# A nanobody against a helical face of the amidase RamA

The nanobody in this study covered two helices on the (R)-stereoselective amidase RamA from Desulfobacteraceae. Together they presented a hydrophobic patch of leucines and a cysteine, bordered by polar and charged side chains. All structures and outcomes described here were predicted by computation, and none was checked by experiment.

Target sequence: MKPVTLCLAIVTCLCNRFKDNLNACCDIISTAARKGADMVIFPEMTLTGYGTDHRFSKQVPPMDSQVIQTFARLSDQLNLAILIGLAETINERIYGSHLVFIPHTPYGKYQKLHIAPNEQGIFTPGTRIPVFAHGGVKFGIQLCYDAHFPELSTAMALQGADLIVLPHASPRGNQQDKFTSWMRHLPARAFDNGVFVAAVNQTGDNGAGLEFPGLSVVIGPDGKLISRSLPKNNHLHVVTLDPKQLAHVRSHRMRYFLPHRRKDLFPIIG

Starting nanobody: QVQLQESGGGLVQAGGSLRLSCAASGSSDRPIFMGWYRQAPGKQREFVAISVGGDNFEAGSVKGRFTISRDNAKNTVYLQMNSLEPEDTAVYYCNVVNPSGDYWGQGTQVTVSA

Here is the predicted structure of the unmutated complex.
């Protein structure tokens, strides 16, 4: 594994403003490439914005092959992995999806597995636990509410994830409240599994009655905070992950826990 | 419906220069990106340069010799090609992407003689 540079996009995501969001995301992608990022990570439901009511659900577009081709070409041409969220309609069902574009690779996706109670009238849960690879780093994606279910992080780590990325669309509260809330559980996901954790939220007014506290955090495989950003406005939080931190944790006979699991009692994954 | 007008191709001796131009019309949407691709005989179409978000990126094979630029007021993208080599001989295609679609020019021939 060589060093990997993340660009965590703390950005406003306007509800039901797909064209505006698409343009803004492409500008951010170009900036991330200029800053030397290996991966740019957008919040949960960036392209469609976030909504949980009937007005939002009526405006969720079907997946557009033009959008897929646009991001795939940007990924290839800029040599940049692009992780970007949207709500999508498939066979009359709506999913909270995070698309994964990796240079010279067919695109992937993660569909949110744990639908929050306020979302259950709209969204269908996904059924797969994928792990992706770019630049010698394996990573999983979890969306907001998913992070509260520790077994998901372990399942991804057992598939070889080095990094768990956590895009959020978490409204209300101030930045310090949200940071305190994230520091309650995210360090444990990293520590228990010997993986990096990187989380990012939307920021600002979505134009539809929600205000988001903008923040991002990066946590090491030892469970310690590496870096945080709590900006007032849109911001690109750039962090380089040091592979020596991962190697140090995973070489520890006592403090790397995954090899010591009682798989006979807790068969989370095949 | 976006319409693309390419110009500036032709025949040039090795070491020479050409400037390609592509003007986009027929839509009020701002392009997401504008760029240049090329296809040599018997080869696949390949990326040359792209202008996106106020930034310009050239493929490694042409970096330092080719420069993309963009005039947003005219919805026009340019490719300045310097130090041309016979291996640069190809049909050069303008590409414009906006939220409504992915549009390609009909191509302009560039021929570099030894």
């Amino acid at each position: 594994m060589k060093p990997v540079t993340l660009c965590l996009a703390i950005v406003t995501c306007l509800c039901n403003r797909f064209k505006d969001n698409l343009n803004a995301c492409c500008d951010i992608i170009s900036t991330a490439a200029r800053k030397g990022a290996d991966m740019v990570i957008f919040p949960e439901m960036t392209l469609t914005g976030y909504g949980t009511d009937h007005r939002f659900s009526k405006q969720v577009p079907p997946m557009d092959s033009q959008v897929i081709q646009t991001f795939a070409r940007l990924s290839d041409q800029l040599n940049l992995a692009i992780l970007i969220g949207l709500a999508e309609t498939i066979n009359e069902r709506i999913y909270g999806s995070h698309l994964v574009f990796i240079p010279h690779t067919p695109y992937g996706k993660y569909q949110k597995l744990h639908i929050a109670p306020n979302e259950q009238g709209i969204f269908t849960p996904g059924t797969r636990i994928p792990v992706f690879a770019h630049g010698g780093v394996k990573f999983g994606i979890q969306l907001c509410y998913d992070a509260h279910f520790p077994e998901l992080s372990t399942a991804m780590a057992l598939q070889g994830a080095d990094l768990i990325v956590l895009p959020h669309a978490s409204p209300r509260g101030n930045q310090q409240d949200k940071f305190t809330s994230w520091m309650r559980h995210l360090p444990a996901r990293a520590f228990d599994n010997g993986v990096f954790v990187a989380a990012v939220n939307q920021t600002g007014d979505n134009g539809a009655g929600l205000e988001f506290p903008g923040l991002s955090v990066v946590i090491g495989p030892d469970g310690k905070l590496i870096s945080r950003s709590l900006p007032k406005n849109n911001h690109l939080h750039v962090v380089t992950l040091d592979p020596k931190q991962l190697a140090h944790v995973r070489s520890h006979r006592m403090r790397y826990f995954l090899p010591h699991r009682r798989k006979d009692l807790f068969p989370i994954i095949g | 419906q976006v319409q693309l007008q390419e110009s500036g191709g032709g025949l040039v001796q090795a070491g020479g220069s050409l400037r390609l131009s592509c003007a986009a019309s027929g839509s009020s949407d701002r392009p997401i990106f504008m760029g240049w691709y090329r296809q040599a005989p018997g080869k696949q179409r390949e990326f040359v340069a792209i202008s996106v978000g106020g930034d310009n990126f050239e493929a490694g094979s042409v970096k330092g010799r080719f420069t993309i630029s963009r005039d947003n007021a005219k919805n026009t993208v340019y490719l300045q090609m310097n130090s041309l080599e016979p291996e640069d001989t190809a049909v050069y295609y303008c590409n414009v992407v906006n939220p409504s679609g992915d549009y390609w020019g009909q191509g302009t021939q560039v021929t570099v003689s030894a």

Residues are numbered sequentially along each chain, without an antibody numbering scheme. In the starting model, the binder's Ile32, Phe33, Val52 and Phe57 covered the target's Leu22, Cys26, Leu74 and Leu78. Around them, binder residues Asp29, Arg30, Asp55 and Asp102 formed salt bridges with target Lys19, Asp27, Arg34 and Arg73, respectively. Tyr37 and Phe47 of the nanobody framework met the target's Gln77.

## 1. G101I

The CDR3 mutation G101I was predicted to be very harmful. The binder's Gly101 had only grazed target Gln66, and with isoleucine in its place the nanobody could no longer be positioned reliably on the target. Glycine fits tight spaces and backbone turns that a branched residue cannot, either of which may have mattered here. The starting design was retained.

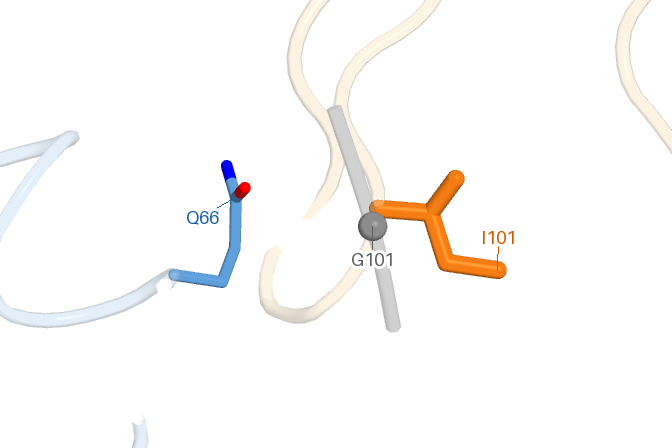
G101I beside target Gln66, with the old side chain in gray, the new one in orange and the target's residues in blue. Only one of the repeated predictions is pictured each time, with dashes for its possible hydrogen bonds; the discussion ignores those that don't recur across predictions.

## 2. R30V

R30V, in CDR1, was predicted to be harmless but brought no gain, and it was not kept. The binder's Arg30 had formed a salt bridge with target Asp27, whereas the short, nonpolar valine found no lasting partner. The ion pair apparently contributed little, as is common when water competes for both charges.

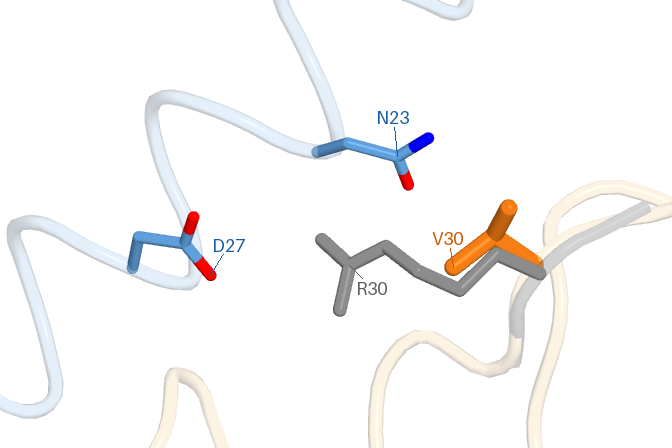
R30V with target Asn23 and Asp27.

## 3. V52Y

With V52Y in CDR2, the nanobody was expected to be a much weaker binder. Its Val52 had nestled against target Cys26, Ser30 and Leu74, with a backbone hydrogen bond to Ser30. The tyrosine variant gave no dependable model of the complex, probably because its ring was too large for a space that suited valine. Val52 stayed.

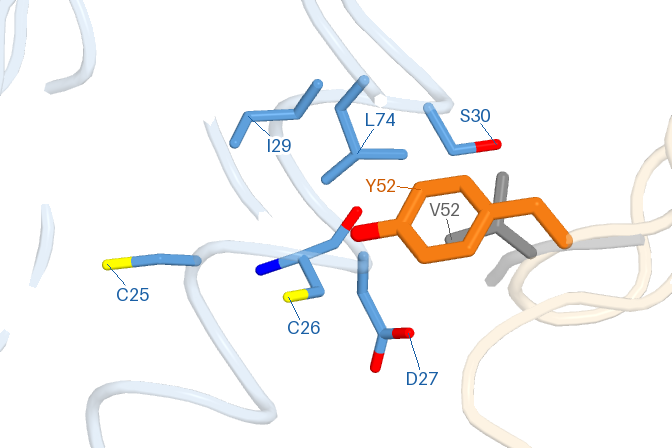
V52Y among target residues including Cys26, Ser30 and Leu74.

## 4. P99E

The CDR3 variant P99E was predicted to bind more weakly and was set aside. Like proline, the glutamate rested against target Lys19, but it formed no salt bridge despite the opposite charges. Meanwhile, the binder's Asp29 lost its own bridge to that lysine, and its Val52 lost contact with target Cys26. The rigid proline may have helped keep the loops seated.

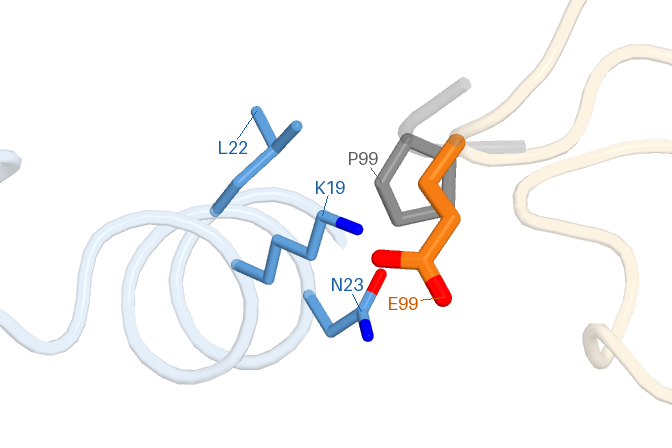
P99E near target Lys19, Leu22 and Asn23.

## 5. S100K

S100K, also in CDR3, left predicted binding essentially unchanged. The binder's Ser100 had only brushed target Lys19, and the new lysine made no persistent contact. Its flexible side chain could presumably keep its charge in solvent. The mutation was not carried forward.

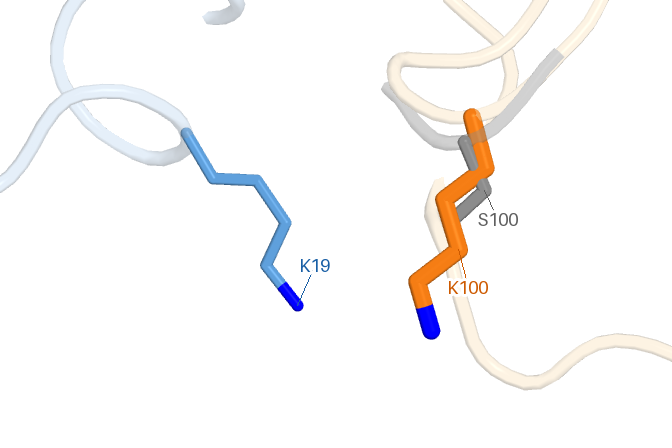
S100K and target Lys19.

## 6. N56G

The CDR2 mutation N56G was predicted to be helpful, and this variant became the best design so far. Neither asparagine nor glycine held a steady contact with the target, so the contacts did not explain the gain. An effect on the shape of the loop was one possibility.

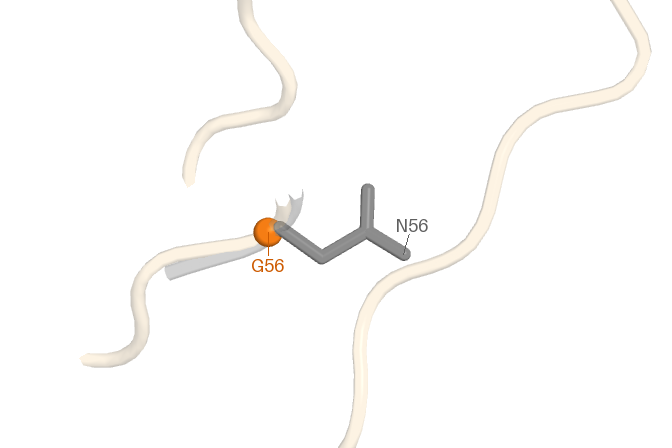
N56G, with no target residue near enough to be drawn.

## 7. G53L

Adding G53L to the N56G design was expected to give a weaker binder. Gly53, in CDR2, had lightly touched target Asp27 and Ser30. Leucine lay against Asp27, but the neighboring binder residue Val52 came away from target Cys26 and Leu74. Hydrophobic packing seemed to have been traded for a poorly matched contact with a charged residue, and the glycine was kept.

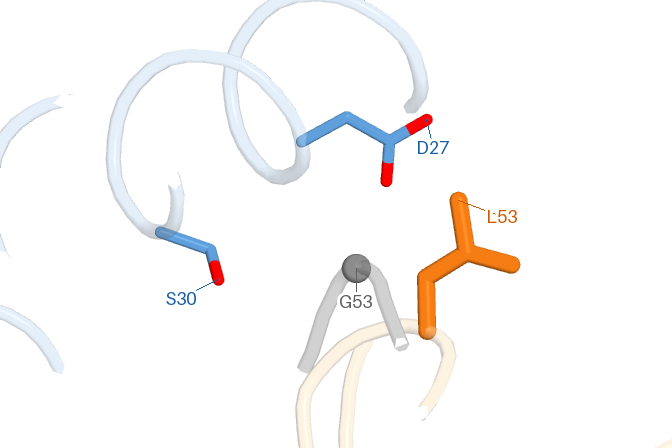
G53L next to target Asp27 and Ser30.

## 8. G53D

G53D, at the same position, was predicted to be harmful and was dropped. The aspartate pressed against target Asp27, bringing negative charges together, and the binder's Val52 again lost target Cys26 and Leu74. Repulsion may have contributed, but the similar result with uncharged leucine pointed to the disturbed valine as a shared cause.

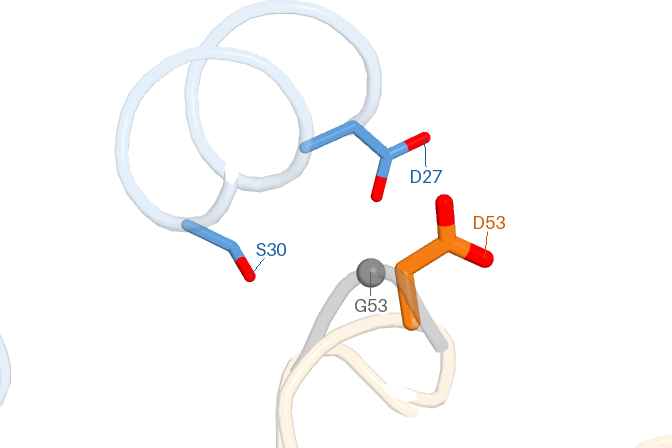
G53D with target Asp27 and Ser30.

## 9. D55N

The CDR2 variant D55N was predicted to bind far more tightly, making D55N/N56G the best design so far. The binder's Asp55 had formed a hydrogen bond to target Ser30 and a salt bridge with Arg34. Asparagine hydrogen-bonded to both and lay against the arginine. The binder's Phe57 also gained contact with Arg34, while its Ile32 lost a contact with target Thr70.

A neutral amide costs less to remove from water than a carboxylate does, which may explain why giving up a salt bridge was favorable here.

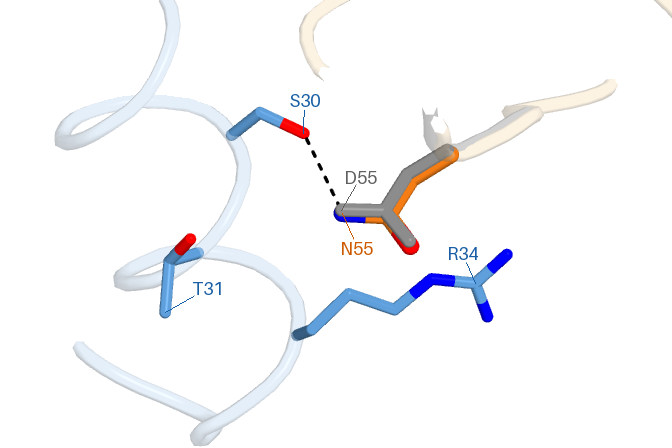
D55N alongside target Ser30, Thr31 and Arg34.

## 10. V52N

On the D55N/N56G background, V52N was predicted to weaken binding severely and was rejected. Valine had joined CDR2 to target Cys26, Ser30 and Leu74, but with asparagine no trustworthy binding arrangement emerged. Asparagine is close to valine in size, yet polar. Taken with the tyrosine variant, this suggested that the site needed a side chain both compact and hydrophobic.

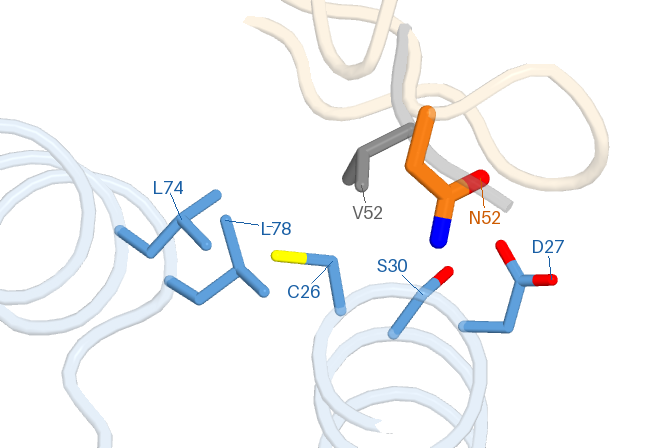
V52N laid onto the earlier design's pose, with target residues including Cys26, Ser30 and Leu74.

## 11. G56F

G56F was expected to make the nanobody neither a stronger nor a weaker binder, so Gly56 remained. By this stage the backbone of that CDR2 residue formed a hydrogen bond to target Arg34, which phenylalanine preserved. The binder's Asn55 lost its hydrogen bond to Arg34, and its Tyr37 replaced its Ile50 in packing against target Gln77. Tolerance of so large a residue argued that the earlier gain from N56G did not depend on glycine's size or flexibility.

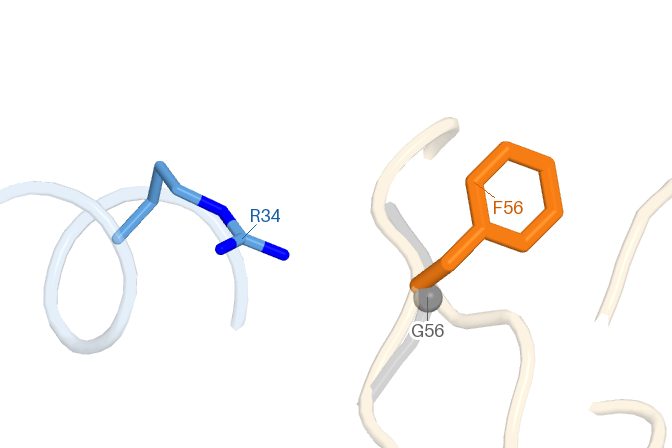
G56F beside target Arg34.

## 12. D102K

The charge reversal D102K, in CDR3, gave a variant predicted to bind much more weakly. The binder's Asp102 had formed a salt bridge with target Arg73. Lysine found a hydrogen bond to target Gln69 but placed a positive charge near the arginine. Turning attraction into repulsion probably outweighed the new bond, and the aspartate was retained.

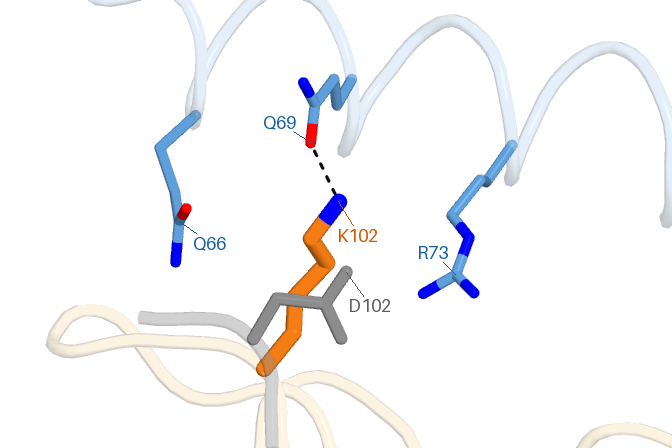
D102K with target Gln66, Gln69 and Arg73.

## 13. I32L

In CDR1, I32L was predicted to tighten binding, and it joined D55N/N56G in the best design so far. Isoleucine had rested on target Leu22 and Cys26; leucine kept both contacts and also reached Asn23. Leucine has the same volume but branches farther from the backbone, which plausibly fitted this stretch of helix better.

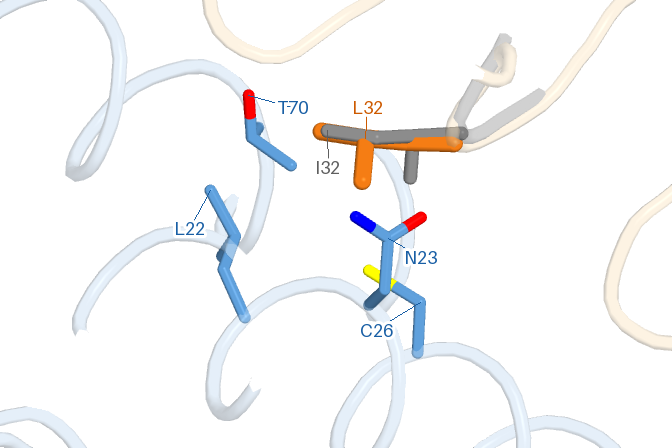
I32L among target Leu22, Asn23, Cys26 and Thr70.

## 14. G53N

G53N was predicted to be harmless, without benefit, and was not adopted. Where the CDR2 glycine had skimmed target Asp27 and Ser30, asparagine leaned on Asp27. The binder's Val52 lost target Leu74 but kept Cys26, and its Arg30 gained a hydrogen bond to target Asn23. This milder disturbance may explain why asparagine fared better than leucine or aspartate, although the rest of the design had also changed since those variants.

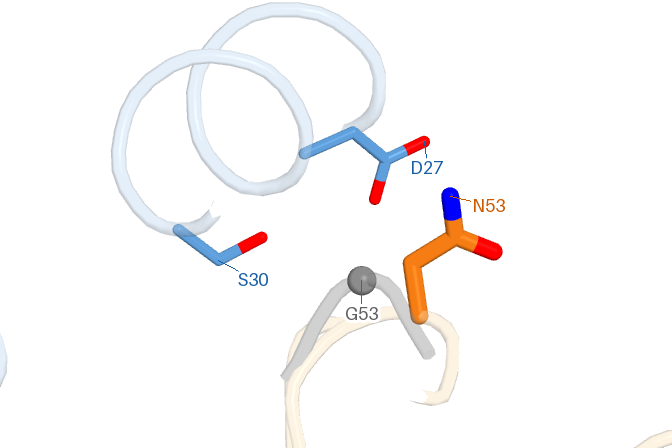
G53N near target Asp27 and Ser30.

## The resulting design

The best design overall was I32L/D55N/N56G. Its interface was modelled with confidence, and it was expected to be a far stronger binder than the starting nanobody.

Final sequence: QVQLQESGGGLVQAGGSLRLSCAASGSSDRPLFMGWYRQAPGKQREFVAISVGGNGFEAGSVKGRFTISRDNAKNTVYLQMNSLEPEDTAVYYCNVVNPSGDYWGQGTQVTVSA

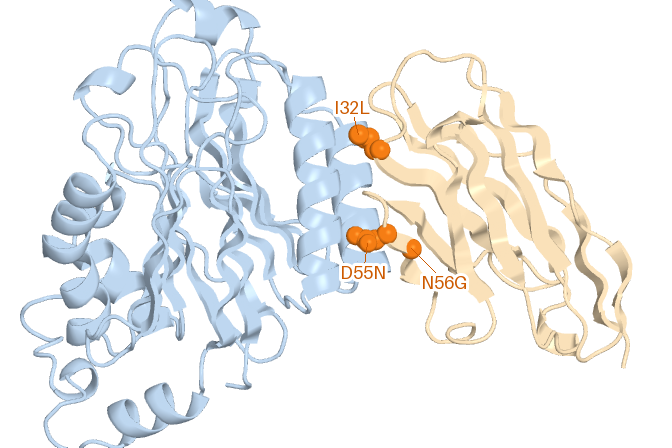
The whole final complex, with the target in pale blue, the binder in pale orange and the side chains changed by I32L/D55N/N56G as orange spheres.

## What this surface favored

The predictions favored closely fitted hydrophobic side chains at the center of the site: a compact valine at binder position 52 against target Cys26 and Leu74, and leucine at position 32 against target Leu22, Asn23 and Cys26. The binder's Phe33 and Phe57 extended this packing, and its Tyr37 and Phe47 met target Gln77, although none of these aromatic residues was varied.

At the rim, the salt bridges differed in value. The models favored aspartate over lysine at binder position 102, facing target Arg73, but neutral asparagine over aspartate at position 55, facing target Ser30 and Arg34. The bridge from binder Arg30 appeared dispensable. Binder position 100 tolerated lysine, and position 56, which bonded through its backbone, favored glycine over asparagine and also accepted phenylalanine.

The changes to avoid in the binder, according to the predictions, were a bulky or polar residue at 52, a positive charge at 102, leucine or aspartate at 53, glutamate in place of Pro99 and isoleucine in place of Gly101. New contacts at the edge brought no predicted gain when they loosened the packing of Val52.